# A minibinder against a Clostridium sigma-70 region 4 family protein

The surface this binder covers is mostly helical and belongs to a sigma-70, region 4 family protein from Clostridium. One part mixes aromatic rings with lysines, and another, later in the chain, is rich in leucine, isoleucine and phenylalanine. The binder has 68 residues and lays two helices across both parts.

Target sequence: MNNNLYELLRKGKNRDSKCILEIINKFNPLIRKYSNLLSYDDAEQDLIVSLIEIVYKLPLSTISNKSPDKYIVSYIHFSLKNKYIYLSKKQSLLLKQNDELNLTICEDPIMPYDLYNSIFIKDLLSQVTELQKNILILKFIQNYSETEISNILDISRQSVNRAKNRALVTLRRYLSA

Starting binder: LKFLRRLIEFFKDLMFSYYEEYMSIVENNPDDDEDDRAAAEEADRRAAFAFNIYLLLRAAYAAGGGNQ

Co-folded model of the target and the binder:
């Protein structure tokens, strides 16, 4: 079965529910791990839905020719971890409403111990405005949704999306020079 | 775009490297040693960070010309 994971993914993206179920079963231990760490009744179902979404969104064009199954496993593993983090923060937000969601929570989110990649990321983020930097950190490093970011920063969701897209264009230009 | 594509590949490969390190420790830790658990969690965190940078860079790549 592991040698056929690429085919399971390809068929699952084409709405083959048997293949989707096989993928869910392969990742069931990870789903149970994160479900046990979450503190609410529907956590397992939310993680299963998240896994299905990951399968549909995984771009086949990015899959390595040399180790396709390794790429798929690792992609799903860390995408599901990000979904777990998102769900955990969403549950915390619902319990505490607004007052605990400010920018000081994300002031040092990048890392305590991966210094060299941290230096690269800090340099990259120095190319954008402070607002744009905060949005990128909240979205990509801390896994907040744009709706949650809009609440944290007290600006419209449209403004968050526009600032994010402008920041990404700036980073593209900087990294294309 | 060549430099950005190389960076995307670099962080993809970095994520693989740390994930392989994580799996190697987990698969070779029959005694559930605390030092091995800590090393595995460190590798997992480094892989997760590399993956998030990979996703950021892919988003930047797509911003100027679509989903390529």
């Amino acid at each position: 079965m592991n040698n056929n994971l690429y085919e399971l993914l390809r068929k699952g993206k084409n709405r083959d529910s048997k293949c989707i179920l096989e993928i869910i079963n392969k990742f069931n231990p990870l789903i149970r791990k994160y479900s046990n760490l979450l503190s609410y009744d529907d956590a397992e179902q939310d993680l299963i839905v998240s896994l299905i979404e990951i399968v549909y969104k995984l771009p086949l064009s990015t899959i390595s020719n040399k180790s396709p199954d390794k790429y798929i496993v690792s992609y799903i593993h860390f995408s599901l971890k990000n979904k777990y983090i998102y769900l955990s923060k969403k549950q915390s937000l619902l319990l505490k409403q607004n007052d605990e969601l400010n920018l000081t929570i994300c002031e040092d989110p990048i890392m305590p111990y991966d210094l060299y990649n941290s230096i690269f990321i800090k340099d990259l983020l120095s190319q954008v405005t402070e607002l744009q930097k905060n949005i990128l950190i909240l979205k990509f490093i801390q896994n907040y949704s744009e709706t949650e970011i809009s609440n944290i920063l007290d600006i419209s969701r449209q403004s968050v999306n526009r600032a994010k897209n402008r920041a990404l264009v700036t980073l593209r230009r900087y990294l294309s020079a | 775009l060549k430099f950005l594509r190389r960076l995307i590949e670099f962080f993809k490969d970095l994520m693989f490297s740390y994930y392989e390190e994580y799996m190697s420790i987990v698969e070779n830790n029959p005694d559930d040693d605390e030092d091995d658990r800590a090393a595995a969690e460190e590798a997992d965190r480094r892989a997760a960070f590399a993956f998030n940078i990979y996703l950021l860079l892919r988003a930047a790549y797509a911003a100027g010309g679509g989903n390529q």

At the start, binder helix 1 sets Met15, Phe16 and Tyr19 against the target helix bearing Lys70 through Phe78. Binder helix 2 brings Asp44 to target His77 and Lys81, Phe51 to target Tyr75, Phe78 and Ser79, and Ala59 to target Phe140 and Leu168.

All structures here are computed, so every effect on binding is a prediction rather than a measurement. Each round is compared with the parent sequence, meaning the best design up to that point.

## Round 1: Leu57Ile and Arg58Ser

Q: What do Leu57Ile and Arg58Ser, neighbours in binder helix 2, do together?

A: Predicted affinity decreases. Leu57 only grazes target Leu124 and Leu175, while Ile57 settles against target Phe120. Arg58 rests on target Pro59 and Thr62, but the short serine finds no lasting partner. Losing arginine's reach is a plausible cause, though neither mutation is tested alone. Both are dropped.

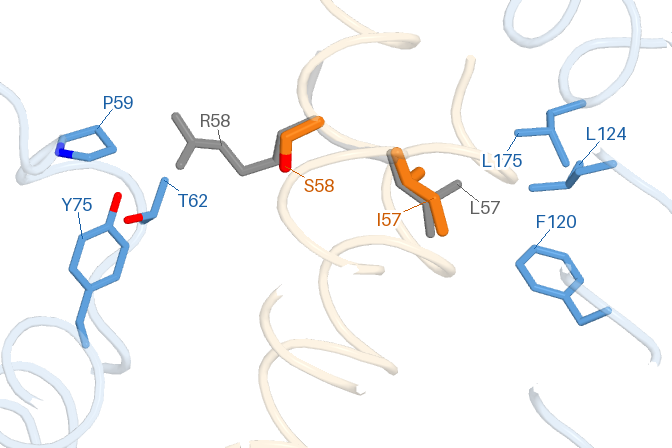
Leu57Ile and Arg58Ser, with old side chains in gray, new ones in orange, and target residues including Pro59, Thr62 and Phe120 in blue. Each close-up shows one of several predicted models, with close polar atoms joined by dashes; a bond that most other predictions lack is treated as absent in the text.

## Round 2: Phe51Val

Q: How does the binder fare with Phe51Val in helix 2?

A: It is far less likely to bind, by the model. Phe51 lies against target Tyr75, Phe78 and Ser79, whereas Val51 meets target Leu21 in a shifted pose. Binder Lys12 loses target Thr62 and Tyr71, and binder Met15 loses target Phe78. This suggests that the large ring anchors the whole binder in a way valine cannot. Phe51 stays.

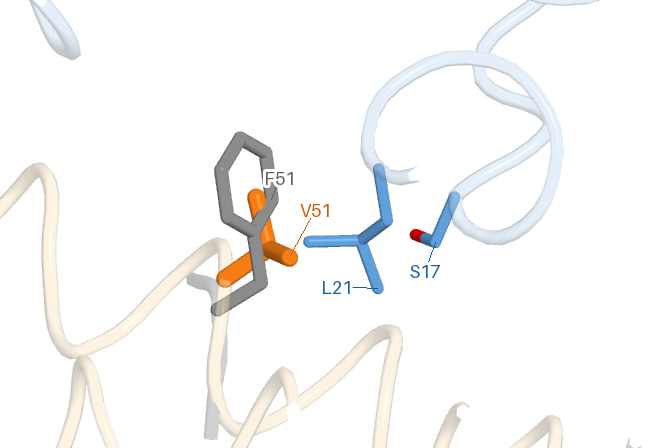
Phe51Val with target Ser17 and Leu21, the old binder overlaid on the new pose.

## Round 3: Ala47Gly

Q: What follows when Ala47Gly removes a methyl group from binder helix 2?

A: Computed binding goes up. Ala47 presses on target Phe78, which Gly47 only brushes, and binder Asp44 now lies against target Lys81. Glycine usually costs helix stability, but here the extra room may let the helix seat better beside the ring. Gly47 enters the parent sequence.

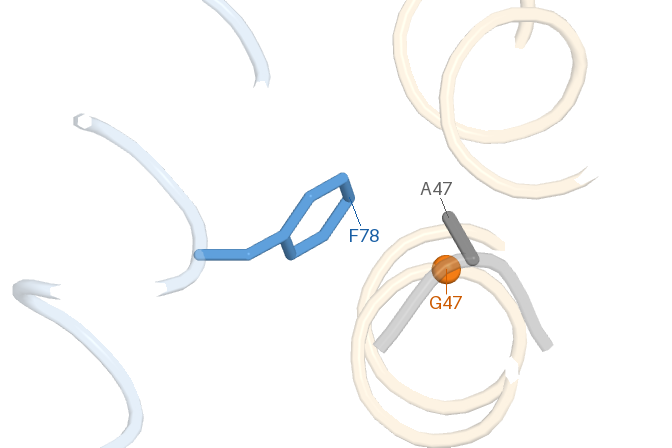
Ala47Gly beside target Phe78.

## Round 4: Glu42Phe

Q: Glu42Phe exchanges an acid for a ring in binder helix 2. What is the result?

A: Predicted affinity is about the same. Glu42 leans on target Tyr113, but the phenylalanine makes no persistent contact. Elsewhere, a salt bridge forms between binder Glu41 and target Lys81, while binder Phe11 loses target Asn117. Gains and losses may cancel, and the mutation is not kept.

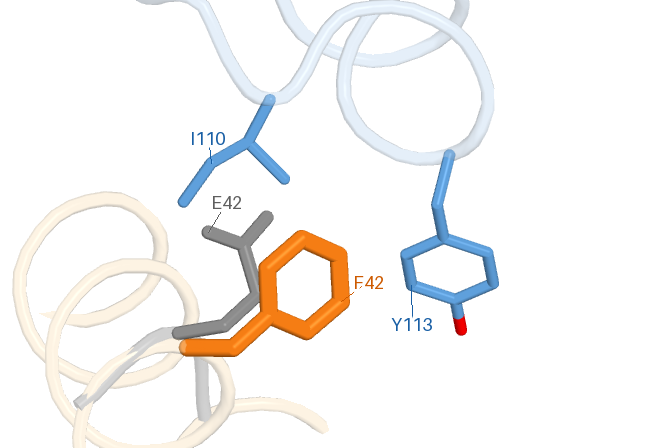
Glu42Phe with target Ile110 and Tyr113.

## Round 5: Asp44Pro

Q: Where does Asp44Pro, in binder helix 2, leave the design?

A: It comes out behind in the prediction. Asp44 hydrogen-bonds to target His77 and forms a salt bridge with target Lys81. Proline still touches that lysine but supplies neither polar interaction, and binder Ala48 loses target Phe78 and Lys81. Both the missing carboxylate and proline's tendency to distort helices could contribute. Asp44 remains.

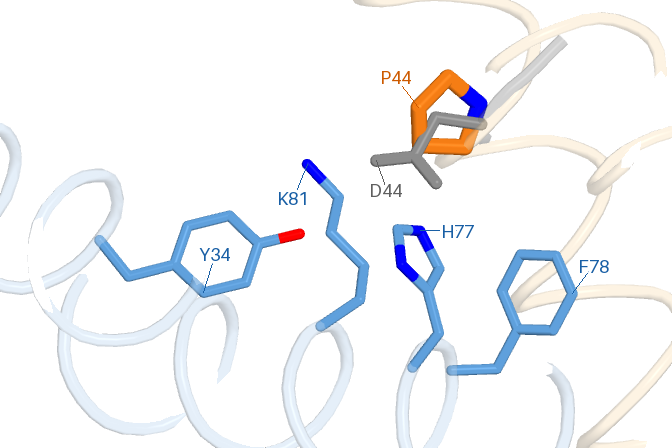
Asp44Pro among target Tyr34, His77, Phe78 and Lys81.

## Round 6: Ala59Leu and Ala62Leu

Q: What happens when Ala59Leu and Ala62Leu add bulk near the end of binder helix 2?

A: Computed binding hardly moves. Leu59 meets target Phe140 and Leu168, just as alanine does. Ala62 skims target Arg172, and Leu62 has no regular partner. The larger side chains reach nothing new, which may explain the result. Neither is carried forward.

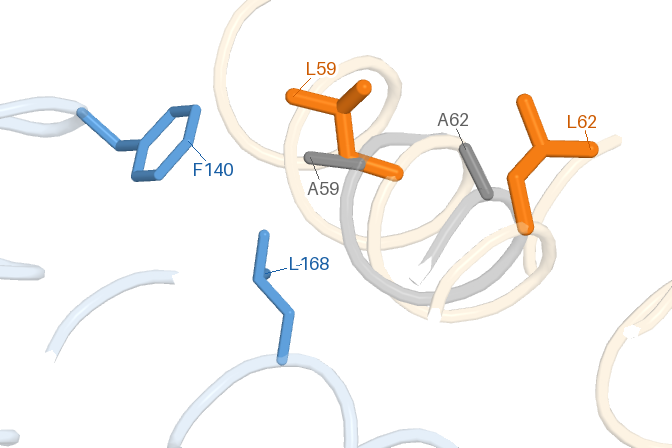
Ala59Leu and Ala62Leu with target Phe140 and Leu168.

## Round 7: Tyr19Phe

Q: Tyr19Phe takes a hydroxyl off a ring in binder helix 1. How does it compare?

A: The variant is about as likely to bind, by the model. Either ring lies against target Val73, Ser74, His77 and Phe78, so the ring itself appears to do the work, with little help from the hydroxyl. The parent sequence keeps Tyr19.

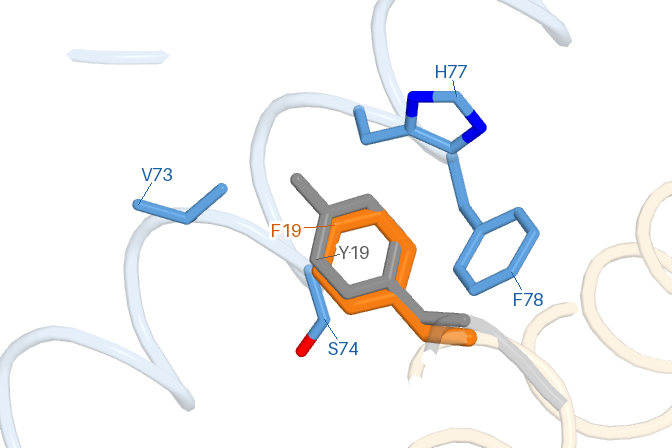
Tyr19Phe against target Val73, Ser74, His77 and Phe78.

## Round 8: Arg46Lys and Ala48Ser

Q: What comes of pairing Arg46Lys with Ala48Ser in binder helix 2?

A: The pair comes out roughly level in the prediction. Arg46 rests on target Tyr113, which Lys46 scarcely reaches. Ser48 keeps alanine's contact with target Phe78 but loses target Lys81, while binder Met15 gains target Ser74. These conservative mutations seem tolerated together, but neither is adopted.

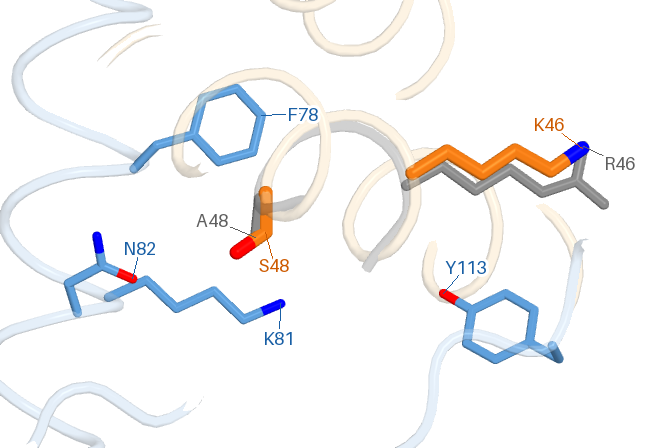
Arg46Lys and Ala48Ser with target Phe78, Lys81, Asn82 and Tyr113.

## Round 9: Phe3Arg and Arg45Asp

Q: How does the binder respond to Phe3Arg in helix 1 with Arg45Asp in helix 2?

A: Predicted affinity increases. Arg3 lies against target Leu175, as Phe3 does. Asp45 gives up arginine's hydrogen bond to target Tyr113, still touches that ring, and gains a salt bridge with target Lys81. Replacing a positive charge with a negative one near a lysine is an appealing explanation, but the effects of the two mutations cannot be separated. Both join the parent sequence.

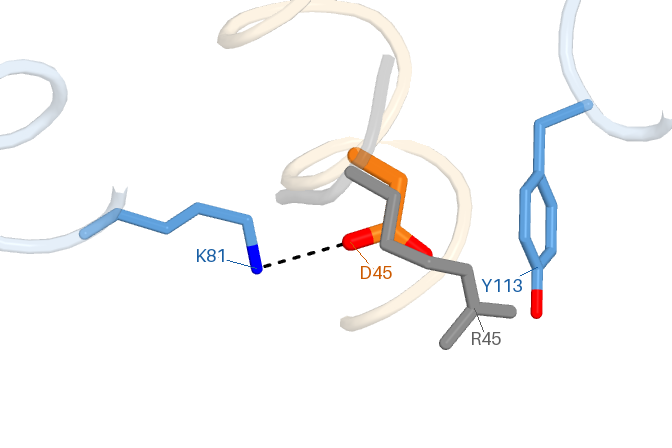
Arg45Asp with target Lys81 and Tyr113.

## Round 10: Ala48Trp and Phe51Gly

Q: Ala48Trp and Phe51Gly move aromatic bulk by a turn of binder helix 2. With what effect?

A: Computed binding goes down. Ala48 contacts target Lys81, and Trp48 adds target Phe78, Ile85 and Ile141, plus a hydrogen bond to target Asn82. Gly51, however, loses target Tyr75 and Ser79 and only grazes Phe78. Given round 2, the missing Phe51 ring is the likelier cause, although tryptophan's own effect is unknown. Both mutations are set aside.

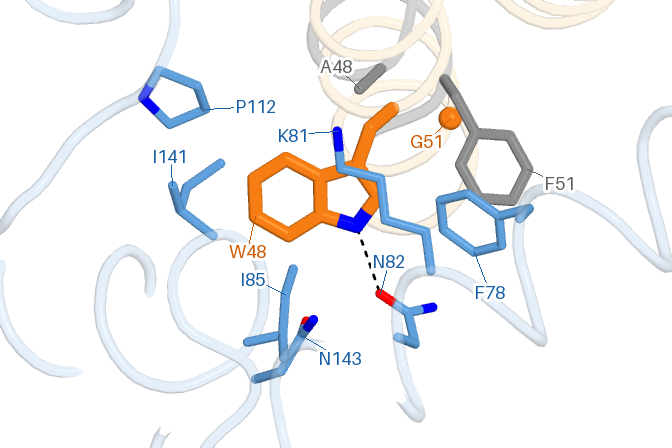
Ala48Trp and Phe51Gly with target residues including Phe78, Lys81, Asn82, Ile85 and Ile141.

## Round 11: Asp44Glu

Q: What does lengthening an acid in binder helix 2 through Asp44Glu do?

A: Predicted affinity holds roughly steady. Glu44 preserves aspartate's links to target His77 and Lys81, adding a salt bridge to target Lys33 and a hydrogen bond to target Tyr34. Among other losses, binder Glu41 gives up its own bridge to target Lys33, so the longer acid may largely take over an existing interaction. Asp44 stays.

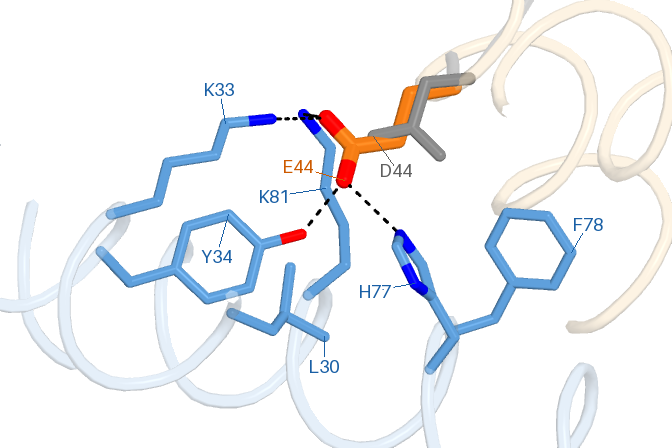
Asp44Glu with target residues including Lys33, Tyr34, His77 and Lys81.

## Round 12: Glu41Leu

Q: How does Glu41Leu, which removes a charge from binder helix 2, turn out?

A: There is little change in computed binding. The salt bridge from Glu41 to target Lys33 disappears, and Leu41 makes only glancing contact with target Lys81. The bridge seems to be worth little, as is common where water competes for charged groups. The parent sequence is unchanged.

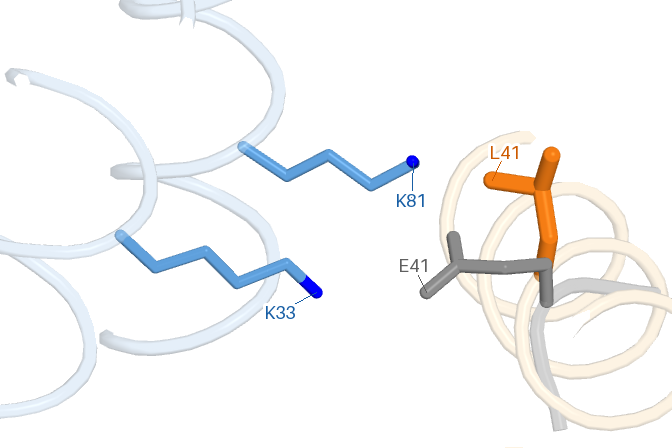
Glu41Leu with target Lys33 and Lys81.

## Round 13: Leu14Asp and Ala59Leu

Q: What results from Leu14Asp in binder helix 1 together with Ala59Leu in helix 2?

A: By the model, binding is about as likely as before. Binder position 14 sits at the fringe of target Asn117 with either side chain, and Leu59 again shares alanine's partners, target Phe140 and Leu168. As in round 6, extra bulk at 59 shows no evident benefit. Neither mutation is retained.

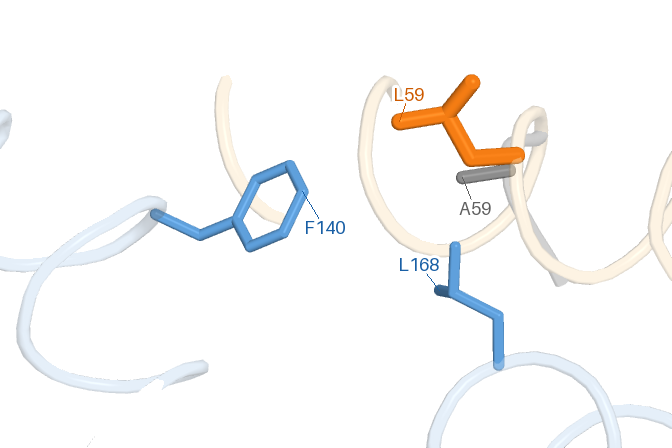
Ala59Leu beside target Phe140 and Leu168.

## Round 14: Glu42Asp

Q: Glu42Asp shortens an acid in binder helix 2. Where does the variant rank?

A: It roughly ties with the parent sequence in the prediction. Both acids only skim target Tyr113. Together with round 4, this suggests that binder position 42 is peripheral and accepts quite different side chains. Glu42 remains.

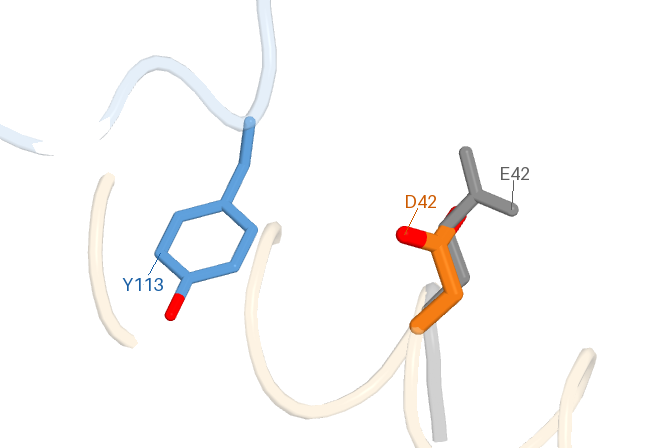
Glu42Asp near target Tyr113.

## Round 15: Phe16Ile

Q: What happens when Phe16Ile replaces a ring with a branched side chain in binder helix 1?

A: Predicted affinity is higher. Phe16 contacts target Lys70 and Tyr71, while Ile16 keeps only Tyr71, and binder Phe11 regains target Asn117. That last contact also returns in round 14 without benefit, so the contacts do not readily explain the gain. A more compact hydrophobic group may simply fit better. Ile16 is carried forward.

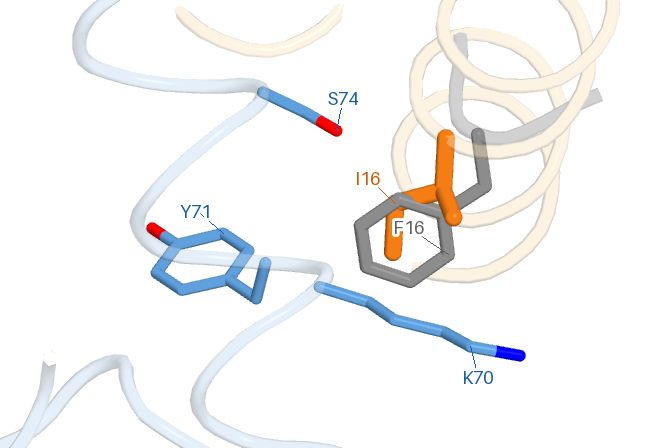
Phe16Ile with target Lys70, Tyr71 and Ser74.

## Round 16: Glu41Phe

Q: How does the design do with Glu41Phe in binder helix 2?

A: Computed binding is essentially unchanged. Phenylalanine cannot make glutamate's salt bridge to target Lys33 and finds no consistent contact of its own. As with leucine in round 12, the bridge looks dispensable. The mutation is not taken up.

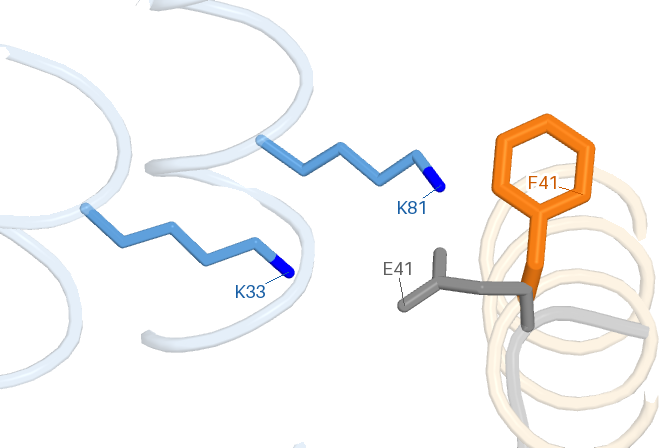
Glu41Phe with target Lys33 and Lys81.

## Round 17: Asp44Glu

Q: What does Asp44Glu in helix 2 do now that the binder carries Ile16?

A: Predicted affinity stays about level. Glu44 again keeps target His77 and Lys81 and adds target Lys33 and Tyr34. Meanwhile, binder Arg46, Leu55 and Leu56 lose their packing against target Tyr113, Tyr75 and Leu171, respectively. Those losses may offset the richer polar network. Asp44 is kept.

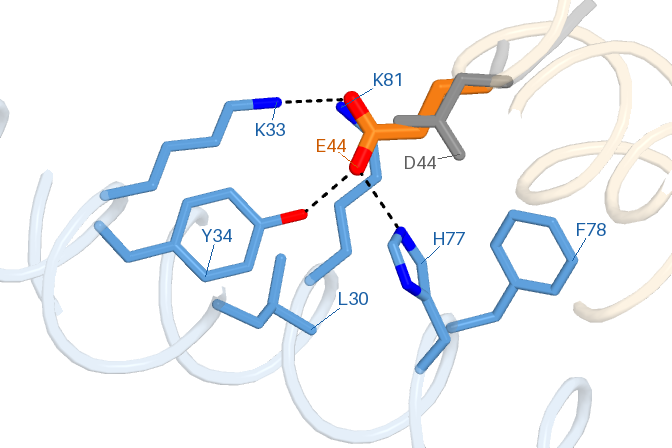
Asp44Glu among target residues including Lys33, Tyr34, His77 and Lys81.

## The resulting design

The best design overall is the variant from round 15, which carries Phe3Arg, Phe16Ile, Arg45Asp and Ala47Gly. It comes out far ahead of the start in the prediction, and its interface is modelled with confidence.

Final binder: LKRLRRLIEFFKDLMISYYEEYMSIVENNPDDDEDDRAAAEEADDRGAFAFNIYLLLRAAYAAGGGNQ

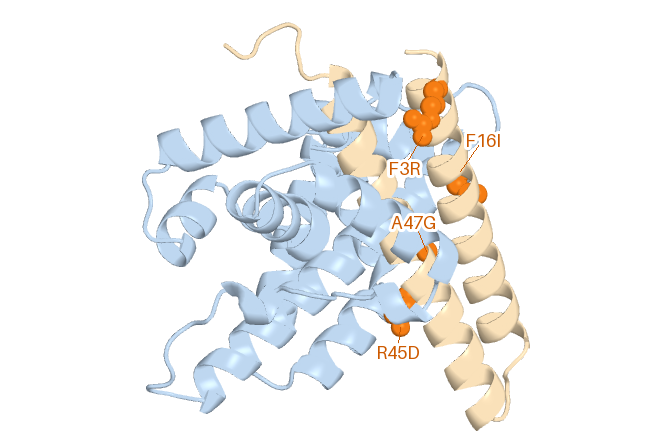
The whole final complex, with the target in pale blue, the binder in pale orange and side chains that differ from the start as orange spheres.

## What this target wants from a binder

The predictions favor a large aromatic side chain at binder position 51, set against target Tyr75, Phe78 and Ser79. Nearby, they prefer glycine to alanine at binder position 47, beside target Phe78. On binder helix 1, either tyrosine or phenylalanine serves at 19, and isoleucine is favored over phenylalanine at 16, facing target Tyr71.

Around target His77 and Lys81, the predictions favor acids. Aspartate and glutamate do about equally well at binder position 44, and binder Asp45 also pairs with target Lys81, though its benefit is seen only together with binder Arg3.

The rest of the modelled interface is largely hydrophobic. Binder Leu7, Phe11, Ile53 and Leu57 gather around target Phe120, binder Leu56 and Ala59 meet target Phe140, and binder Leu4 lies on target Leu175. Most of these positions are never varied, so their importance is inferred from structure alone.

The changes to avoid, by the model, are shrinking binder Phe51, placing proline at 44, and combining Leu57Ile with Arg58Ser. The mutations tried at binder positions 14, 41, 42, 46, 59 and 62 leave predicted affinity about where it is. Overall, the predictions favor a good fit around target Phe78 and Tyr71 and complementary charge at target Lys81 over simply adding bulk or contacts.